# An antibody Fv against an Alcaligenaceae ATPase

The target is an ATPase from Alcaligenaceae: MSVYIENVSALFILGHAGTGKTFLTNHFVASQRKSGHSWCVLDKDVVSEVWSGALLSAHGHDPNDRDSPFFKEAIRDLGYQGTLRIGRDQLELGTNVVFPAPWSRELASGALFSAAALNLPEHTRLGHVWLDLPIDVRKARIISRGDPRDQWKLDHWDDYVRGLKRPAAVSDGRVPVLDASLPIDEQITFLNNLAQGAS

The starting Fv, numbered sequentially along each chain: VH: EVQLQQSGAELVKPGASVKLSCKASGYTFTYDSMHWVKQRPGQGLEWIGLINPDSGSAYYNEKFKTRATLTVDKSSSTAYMQLSSLTSEDSAVYYCARLVIEKAKVYFGVWGTGTTVTVSS VL: QIVLTQSPALMAASPGEKVTITCSVSSSVSSSGLHWYQQKSETSPKPWIYGASNLVSGVPIRFSGSGSGTSYSLTISSLEAEDAATYYCQQTNNLRSTFGGGTKLEIK

In silico complex, binder last:
């Protein structure tokens, strides 16, 4: 028999590479813990990193590839699917979950707005926020982080930028926008209000 | 205050290996890459490579790729560089350095104290 | 690989003189990723100018930087004795970073 705990939340922290999703997520969870609220961080990259490189290598591809059609068609969804499976178990046990990642396919398809479409517990409250940041600041953060998985983006920066899309759900207001250049305390306050439903 | 404290001087023989350390303090070690730079006596600065402390993934200057190994220990906030098959050309000061961001521009804002390696012939 | 060539490699000048050091880049780079460092004997390099023209906090206003594309310069408007050092340019437009060969500035 499953245990349902009403008012559990799944928060999607969205944005392009270099918007500071991980940094904000960690500070948000720490702030929530001080208020007595348990959140599990489910970062798709952390979940899948161990096998993504190995699978790429096994198929003769660069283990740092995150941008090719092969990665996007063969490997990308496995990380998101594994992340959602862990998230389901956490939510069923009454632990809130935060999902920092782009989620671009699920956002575009509308799946990110349906617990059923994500195979999450029926009573899950879904929250979403889009981190916005100027392109030059994003580039600086990507370089400073120094992740070899971002090598293609930096080598082909103009092409990467030309291919960027603001999701329709952000442009039409279904997903609120957070200015990621704000002081961290202001960003946390925004997320705390969103998590408590006080919008 | 952000600081990078490097290990002490090394005297080694040709063909040996050396492992240098760089201990970080004053910031969250896993959020930014650590870089390594070589400077031979009376000569300029040469970039060796970087390591992402969170993932442990490294990216190298091709000149050093077969002999240098960058690693980290997250629990002690320490980065390491091991250099193998040493020759007299490896006698140098080795720095660790961290990028900082200022007005959307990235530069080596924090440098370690440097470790002198002497390869005796 | 991007090659940065500094000129001159060595120079001497008297206090009060205007000094210009150049950095030529083998292929065009964004000025936002072009930087200068000051290094004195037996010390680590110090960041000096970032993004081609921005002074690091604490750097005297007699220093300035300029340039774009393949040609950059560091200028000291009126040389002081404490400015004797080696100056390096650097680019950080990608994961790989590269440095110029350095310009050693001596006081007459």
């Amino acid at each position: 028999m499953s245990v349902y705990i009403e008012n559990v939340s799944a928060l999607f922290i969205l944005g392009h590479a270099g918007t500071g999703k991980t940094f904000l997520t960690n500070h948000f969870v720490a702030s929530q813990r001080k208020s007595g609220h348990s959140w599990c961080v489910l970062d798709k990259d952390v979940v899948s990193e161990v096998w993504s490189g190995a699978l790429l290598s096994a198929h003769g591809h660069d283990p740092n590839d995150r941008d090719s059609p092969f990665f996007k068609e063969a490997i990308r969804d496995l990380g998101y699917q594994g992340t959602l499976r862990i998230g389901r178990d956490q939510l069923e046990l009454g632990t809130n979950v935060v999902f920092p990642a782009p989620w671009s396919r699920e956002l575009a398809s509308g799946a990110l707005f349906s617990a059923a479409a994500l195979n999450l517990p029926e009573h899950t409250r879904l929250g979403h926020v889009w981190l916005d940041l100027p392109i030059d600041v994003r580039k600086a953060r990507i370089i400073s982080r120094g992740d070899p998985r971002d090598q293609w983006k930096l080598d082909h920066w103009d092409d990467y930028v030309r291919g960027l899309k603001r999701p329709a759900a952000v442009s039409d207001g279904r997903v609120p926008v957070l200015d990621a250049s704000l002081p961290i305390d202001e960003q946390i306050t925004f997320l705390n209000n969103l998590a408590q439903g006080a919008s | 205050e952000v600081q990078l404290q490097q290990s002490g001087a090394e005297l080694v023989k040709p063909g040996a290996s050396v492992k240098l350390s760089c201990k970080a303090s004053g910031y969250t070690f896993t959020y930014d890459s650590m870089h390594w730079v070589k400077q031979r006596p009376g000569q300029g600065l040469e970039w060796i490579g970087l390591i992402n402390p969170d993932s442990g993934s490294a990216y190298y200057n091709e000149k050093f790729k077969t002999r240098a190994t960058l690693t980290v220990d997250k629990s002690s906030s320490t980065a390491y560089m091991q250099l193998s098959s040493l020759t007299s050309e490896d006698s140098a000061v080795y720095y660790c350095a961290r990028l900082v961001i200022e007005k959307a521009k990235v530069y080596f804002g924090v440098w370690g104290t440097g470790t002198t390696v002497t390869v005796s012939s | 690989q991007i090659v940065l060539t500094q000129s001159p490699a060595l120079m001497a000048a008297s206090p009060g003189e205007k000094v210009t050091i150049t950095c030529s880049v083998s292929s065009s780079v964004s000025s936002s990723g072009l930087h200068w460092y000051q290094q004195k004997s037996e010390t680590s390099p110090k960041p000096w100018i970032y993004g081609a023209s921005n002074l690091v906090s604490g750097v005297p206003i007699r220093f300035s930087g300029s340039g774009s594309g393949t040609s950059y310069s560091l200028t000291i408007s009126s040389l002081e004795a404490e400015d004797a050092a080696t100056y390096y340019c650097q680019q950080t437009n990608n994961l790989r970073s590269t440095f110029g060969g350095g310009t050693k500035l001596e006081i007459k």

All structures and changes in binding here are predicted, not measured.

## Around target S144 and G146

The first variant combines heavy-chain S33L and D54L with light-chain L95Y. S33 hydrogen-bonds to the target backbone at S144 and R145, D54 has no stable partner, and L95 rests against target G146, Q151 and L154. Predicted binding falls far behind the template, the best design so far. No reliable pose emerges; the larger side chains may crowd the target loop.

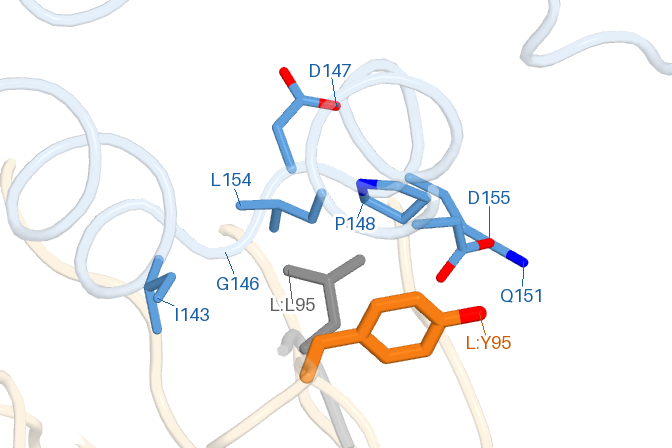
Light-chain L95Y overlaid on the template pose near target G146, Q151 and L154, with the old side chain gray, the new orange and the target blue. The close-ups each come from a single predicted structure, whose polar contacts are dashed; the discussion ignores those that don't recur across predictions.

Next come heavy-chain S33T, N52I and A104P. N52, like S33, bonds to the target's R145 backbone, while A104 touches target D136 and V137. The expectation is much weaker binding. The pose is uncertain, though isoleucine cannot supply asparagine's side-chain hydrogen bond.

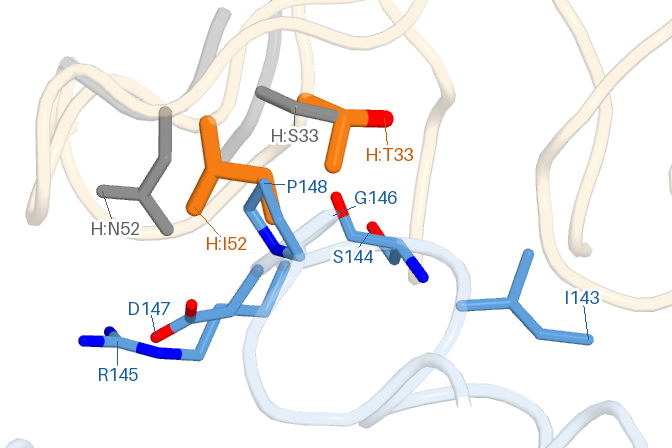
Heavy-chain S33T and N52I overlaid on the template pose beside target S144–G146.

Heavy-chain D32Y, I101V and V106L alter a hydrogen bond to target S144 and the packing along the target's A140–S144 helix. This variant looks like a far worse binder in the model. L106 keeps valine's partners, but Y32 only grazes the target and V101 loses its hold, perhaps being too short.

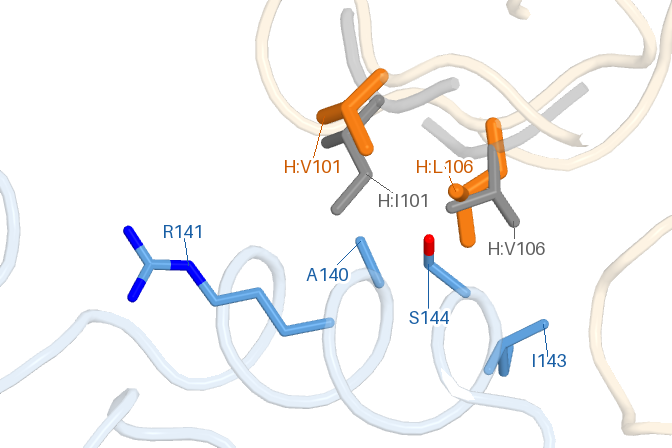
Heavy-chain V106L and I101V beside target A140, R141, I143 and S144.

## The target loop from R145 to Q151

Heavy-chain S33T returns with Y59D, which removes a ring lying against target Q151. Introduce both and predicted binding declines. D59 meets target P148 instead. T33 still bonds to target S144, but the backbone-to-backbone bonds disappear, suggesting that even an extra methyl disturbs the fit.

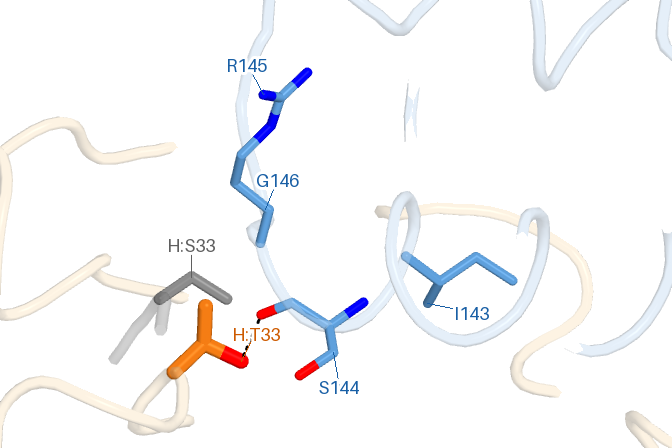
Heavy-chain S33T beside target I143–G146.

Heavy-chain N52D and D54G change the amide bonded to the target's R145 backbone and a residue without a partner. Here the pair lowers computed binding. D52 forms a salt bridge with target R145 but sits near target D147, where repulsion may offset the gain.

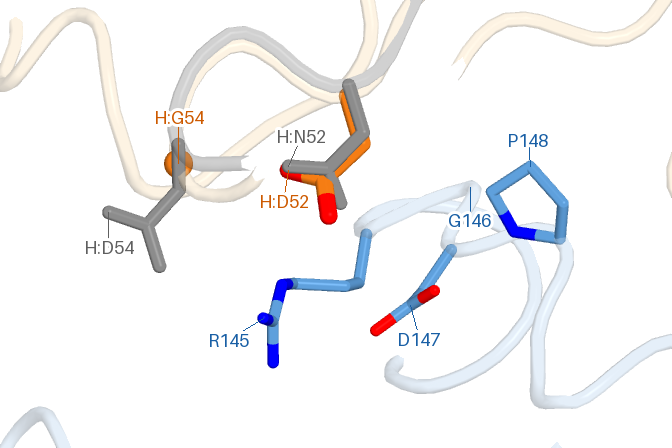
Heavy-chain N52D and D54G near target R145 and D147.

Heavy-chain L50W and D54Y put aromatics in place of the leucine covering target G146 and that same free aspartate. Modelled binding trails the template badly. Without a trustworthy pose, crowding by tryptophan is only a possibility.

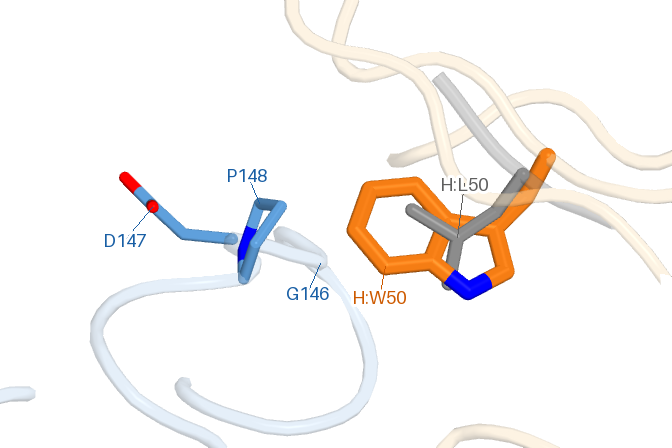
Heavy-chain L50W near target G146–P148.

Heavy-chain L50T and light-chain L95Y replace both leucines touching target G146. My prediction is that they weaken binding greatly. Again the pose is unresolved. Glycine leaves the backbone exposed, and the leucines may suit that surface in both size and nonpolar character.

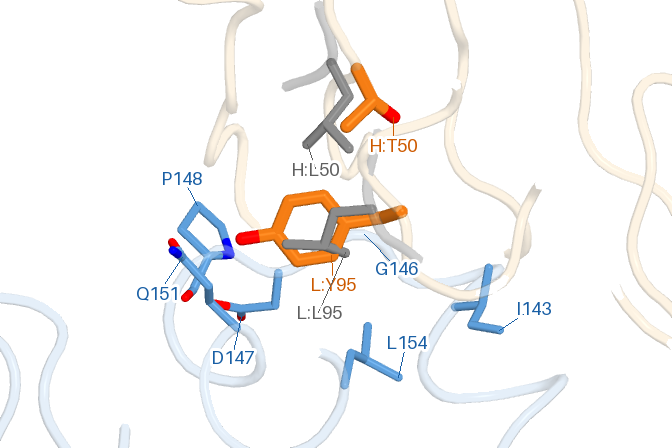
Light-chain L95Y and heavy-chain L50T around target G146, Q151 and L154.

Heavy-chain S33I and K105R replace the backbone-bonding serine and a lysine that brushes target A140. The variant looks like a worse binder by prediction. R105 finds no partner, and I33 touches target R145 and G146 without hydrogen bonds. Heavy-chain D32 also loses its bond to target S144, so branching probably disturbs the neighbors.

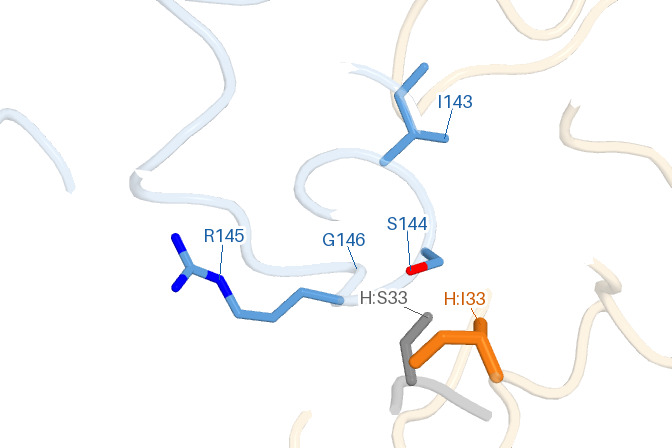
Heavy-chain S33I beside target S144–G146.

Heavy-chain D54E lengthens the free acid, while Y59Q replaces the ring against target Q151. Together they bring a decline in predicted binding. E54 remains unengaged, Q59 merely skims target P148 and Q151, and light-chain N94 loses its bond to target D155. Tyrosine's broad face is probably missed.

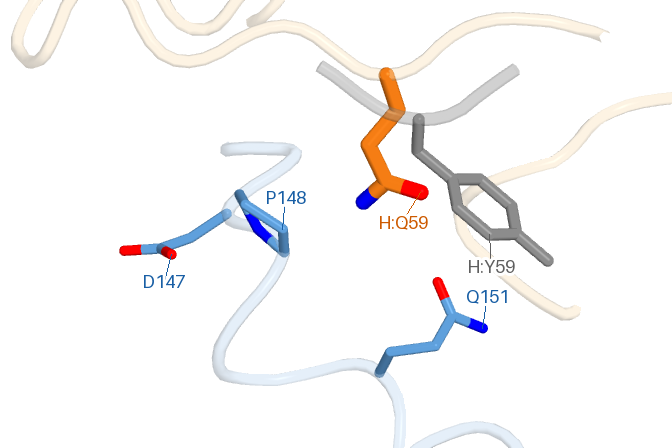
Heavy-chain Y59Q near target P148 and Q151.

Heavy-chain S33Q and L50Y change residues against target S144–G146, and light-chain N94K changes one that touches target L154 and bonds to D155. This combination lowers modelled binding. All the new side chains hydrogen-bond to target backbone, yet heavy-chain Y31, D32 and S57 lose contacts. The Fv seems to shift to accommodate the bulk.

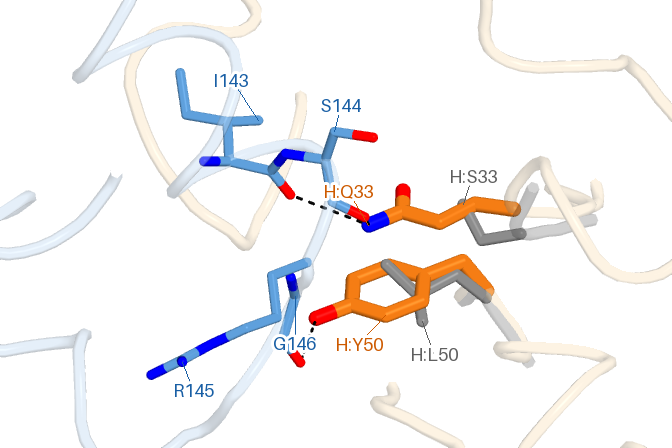
Heavy-chain S33Q and L50Y beside target I143–G146, with the old binder overlaid on the new pose.

## The flanking helices and nearby loops

Heavy-chain S57R and L99A replace a serine against target P148 and a leucine against target I143 and S144. Predicted binding surpasses the template's, and both mutations carry forward. R57 forms a salt bridge with target E49, hydrogen-bonds to N64 and lies along P148 and R149. That reach plausibly outweighs the positive charge of nearby target R66 and R149. A99 makes little contact, and its own effect is not isolated.

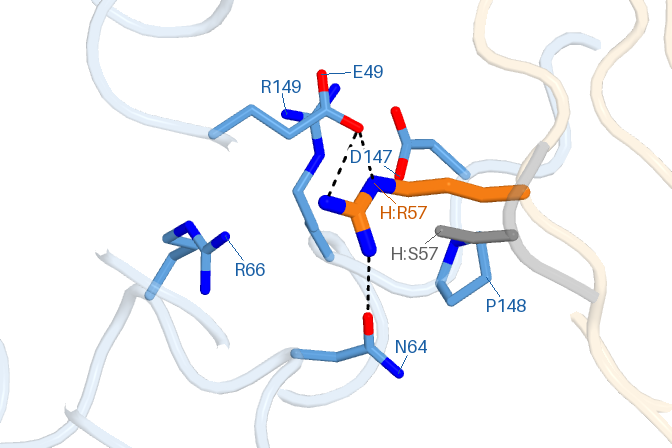
Heavy-chain S57R among target E49, N64, R66, P148 and R149.

Heavy-chain D32W and V106P come with light-chain S97T. D32 bonds to target S144, V106 touches target A140, I143 and S144, and S97 has no lasting contact. The calculation suggests stronger binding, making this the template. W32 lies against target S144, P106 keeps A140 and I143, and T97 stays unengaged. Proline may stiffen the loop, but the contacts don't clearly explain the gain.

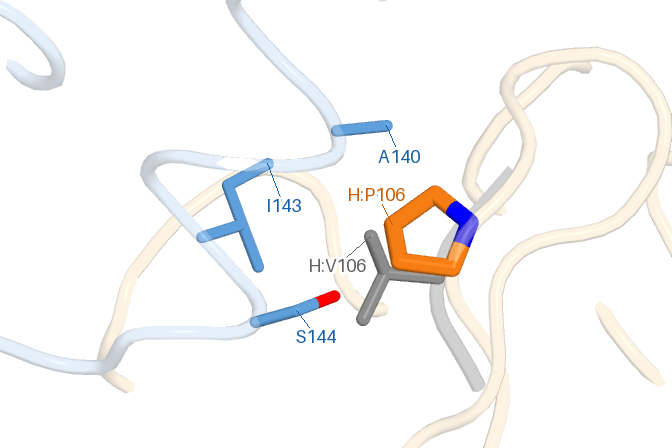
Heavy-chain V106P beside target A140, I143 and S144.

Light-chain T92L and N94R change a threonine grazing target I143 and the asparagine at target L154 and D155. This looks like a better binder in the model, and both mutations are kept. L92 now rests on target I143, a plausible hydrophobic gain. R94 lies along target L154 and D155; its charge may suit the aspartate, though no salt bridge appears.

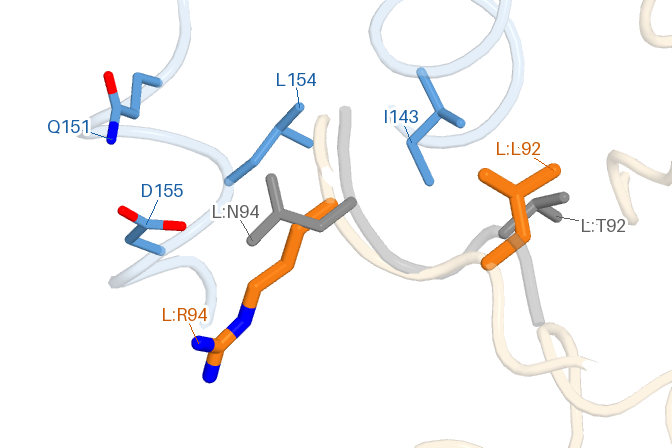
Light-chain N94R and T92L near target I143, L154 and D155.

## The target's G146 loop

Heavy-chain L50Q and Y59Q join light-chain L95R. Both leucines cover target G146, L95 also spans D147, P148, Q151 and L154, and Y59 now bonds to Q151. Introduce these and computed binding drops steeply. No dependable pose results, perhaps because polar groups replace so much nonpolar packing.

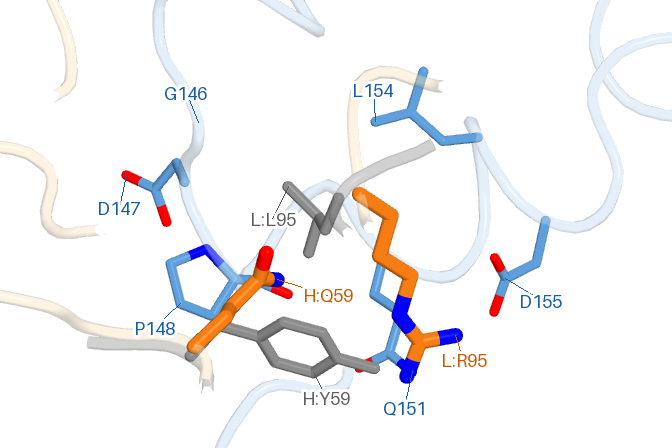
Light-chain L95R and heavy-chain Y59Q overlaid on the template pose near target G146, Q151 and L154.

Heavy-chain S33W and N52E replace residues bonded to the target backbone at S144 and R145. Here predicted binding falls sharply. The pose is uncertain, but bulk at a tight site and an acid near target D147 would fit the earlier losses.

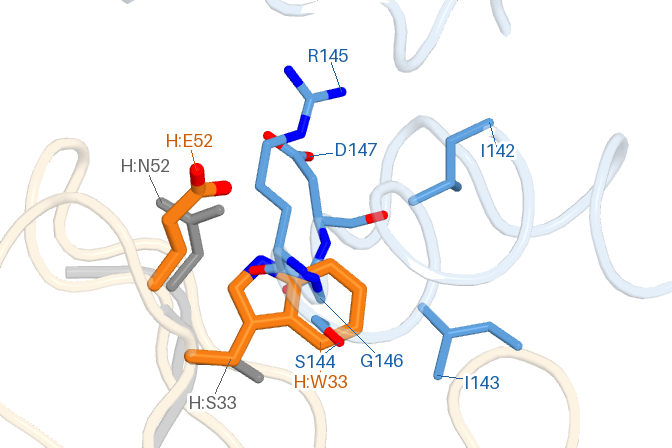
Heavy-chain S33W and N52E overlaid on the template pose beside target S144–D147.

## What this target wants

The best design carries heavy-chain D32W, S57R, L99A and V106P with light-chain T92L, N94R and S97T. It is predicted to bind far better than the start, with a confidently modelled interface: VH: EVQLQQSGAELVKPGASVKLSCKASGYTFTYWSMHWVKQRPGQGLEWIGLINPDSGRAYYNEKFKTRATLTVDKSSSTAYMQLSSLTSEDSAVYYCARAVIEKAKPYFGVWGTGTTVTVSS VL: QIVLTQSPALMAASPGEKVTITCSVSSSVSSSGLHWYQQKSETSPKPWIYGASNLVSGVPIRFSGSGSGTSYSLTISSLEAEDAATYYCQQLNRLRTTFGGGTKLEIK

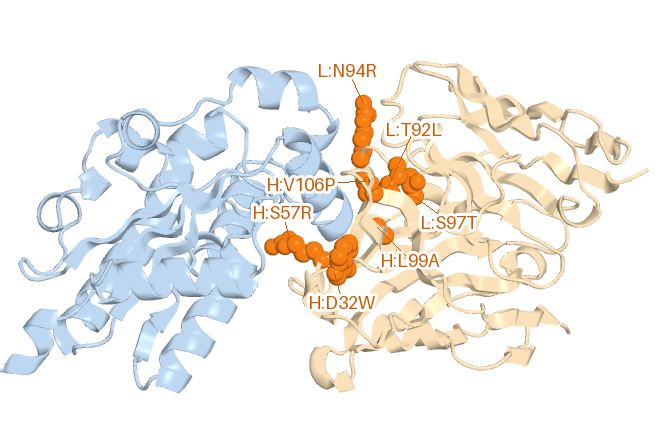
The final complex, target pale blue and binder pale orange, with changed side chains as orange spheres.

The predictions favor a small serine at heavy-chain 33 and a neutral amide at 52, bonding to the target's S144–R145 backbone. They favor leucines at heavy-chain 50 and light-chain 95 over target G146, and heavy-chain Y59 against target Q151. The target's A140–S144 helix suits nonpolar partners: heavy-chain W32, I101 and P106, and light-chain L92. At the edges, arginines at heavy-chain 57 and light-chain 94 reach target E49 and D155.

The models argue against enlarging heavy-chain S33, putting an acid at heavy-chain 52, shortening heavy-chain I101, or replacing the tyrosine and leucines around the target loop. Every variant combines mutations, so these preferences remain inferences.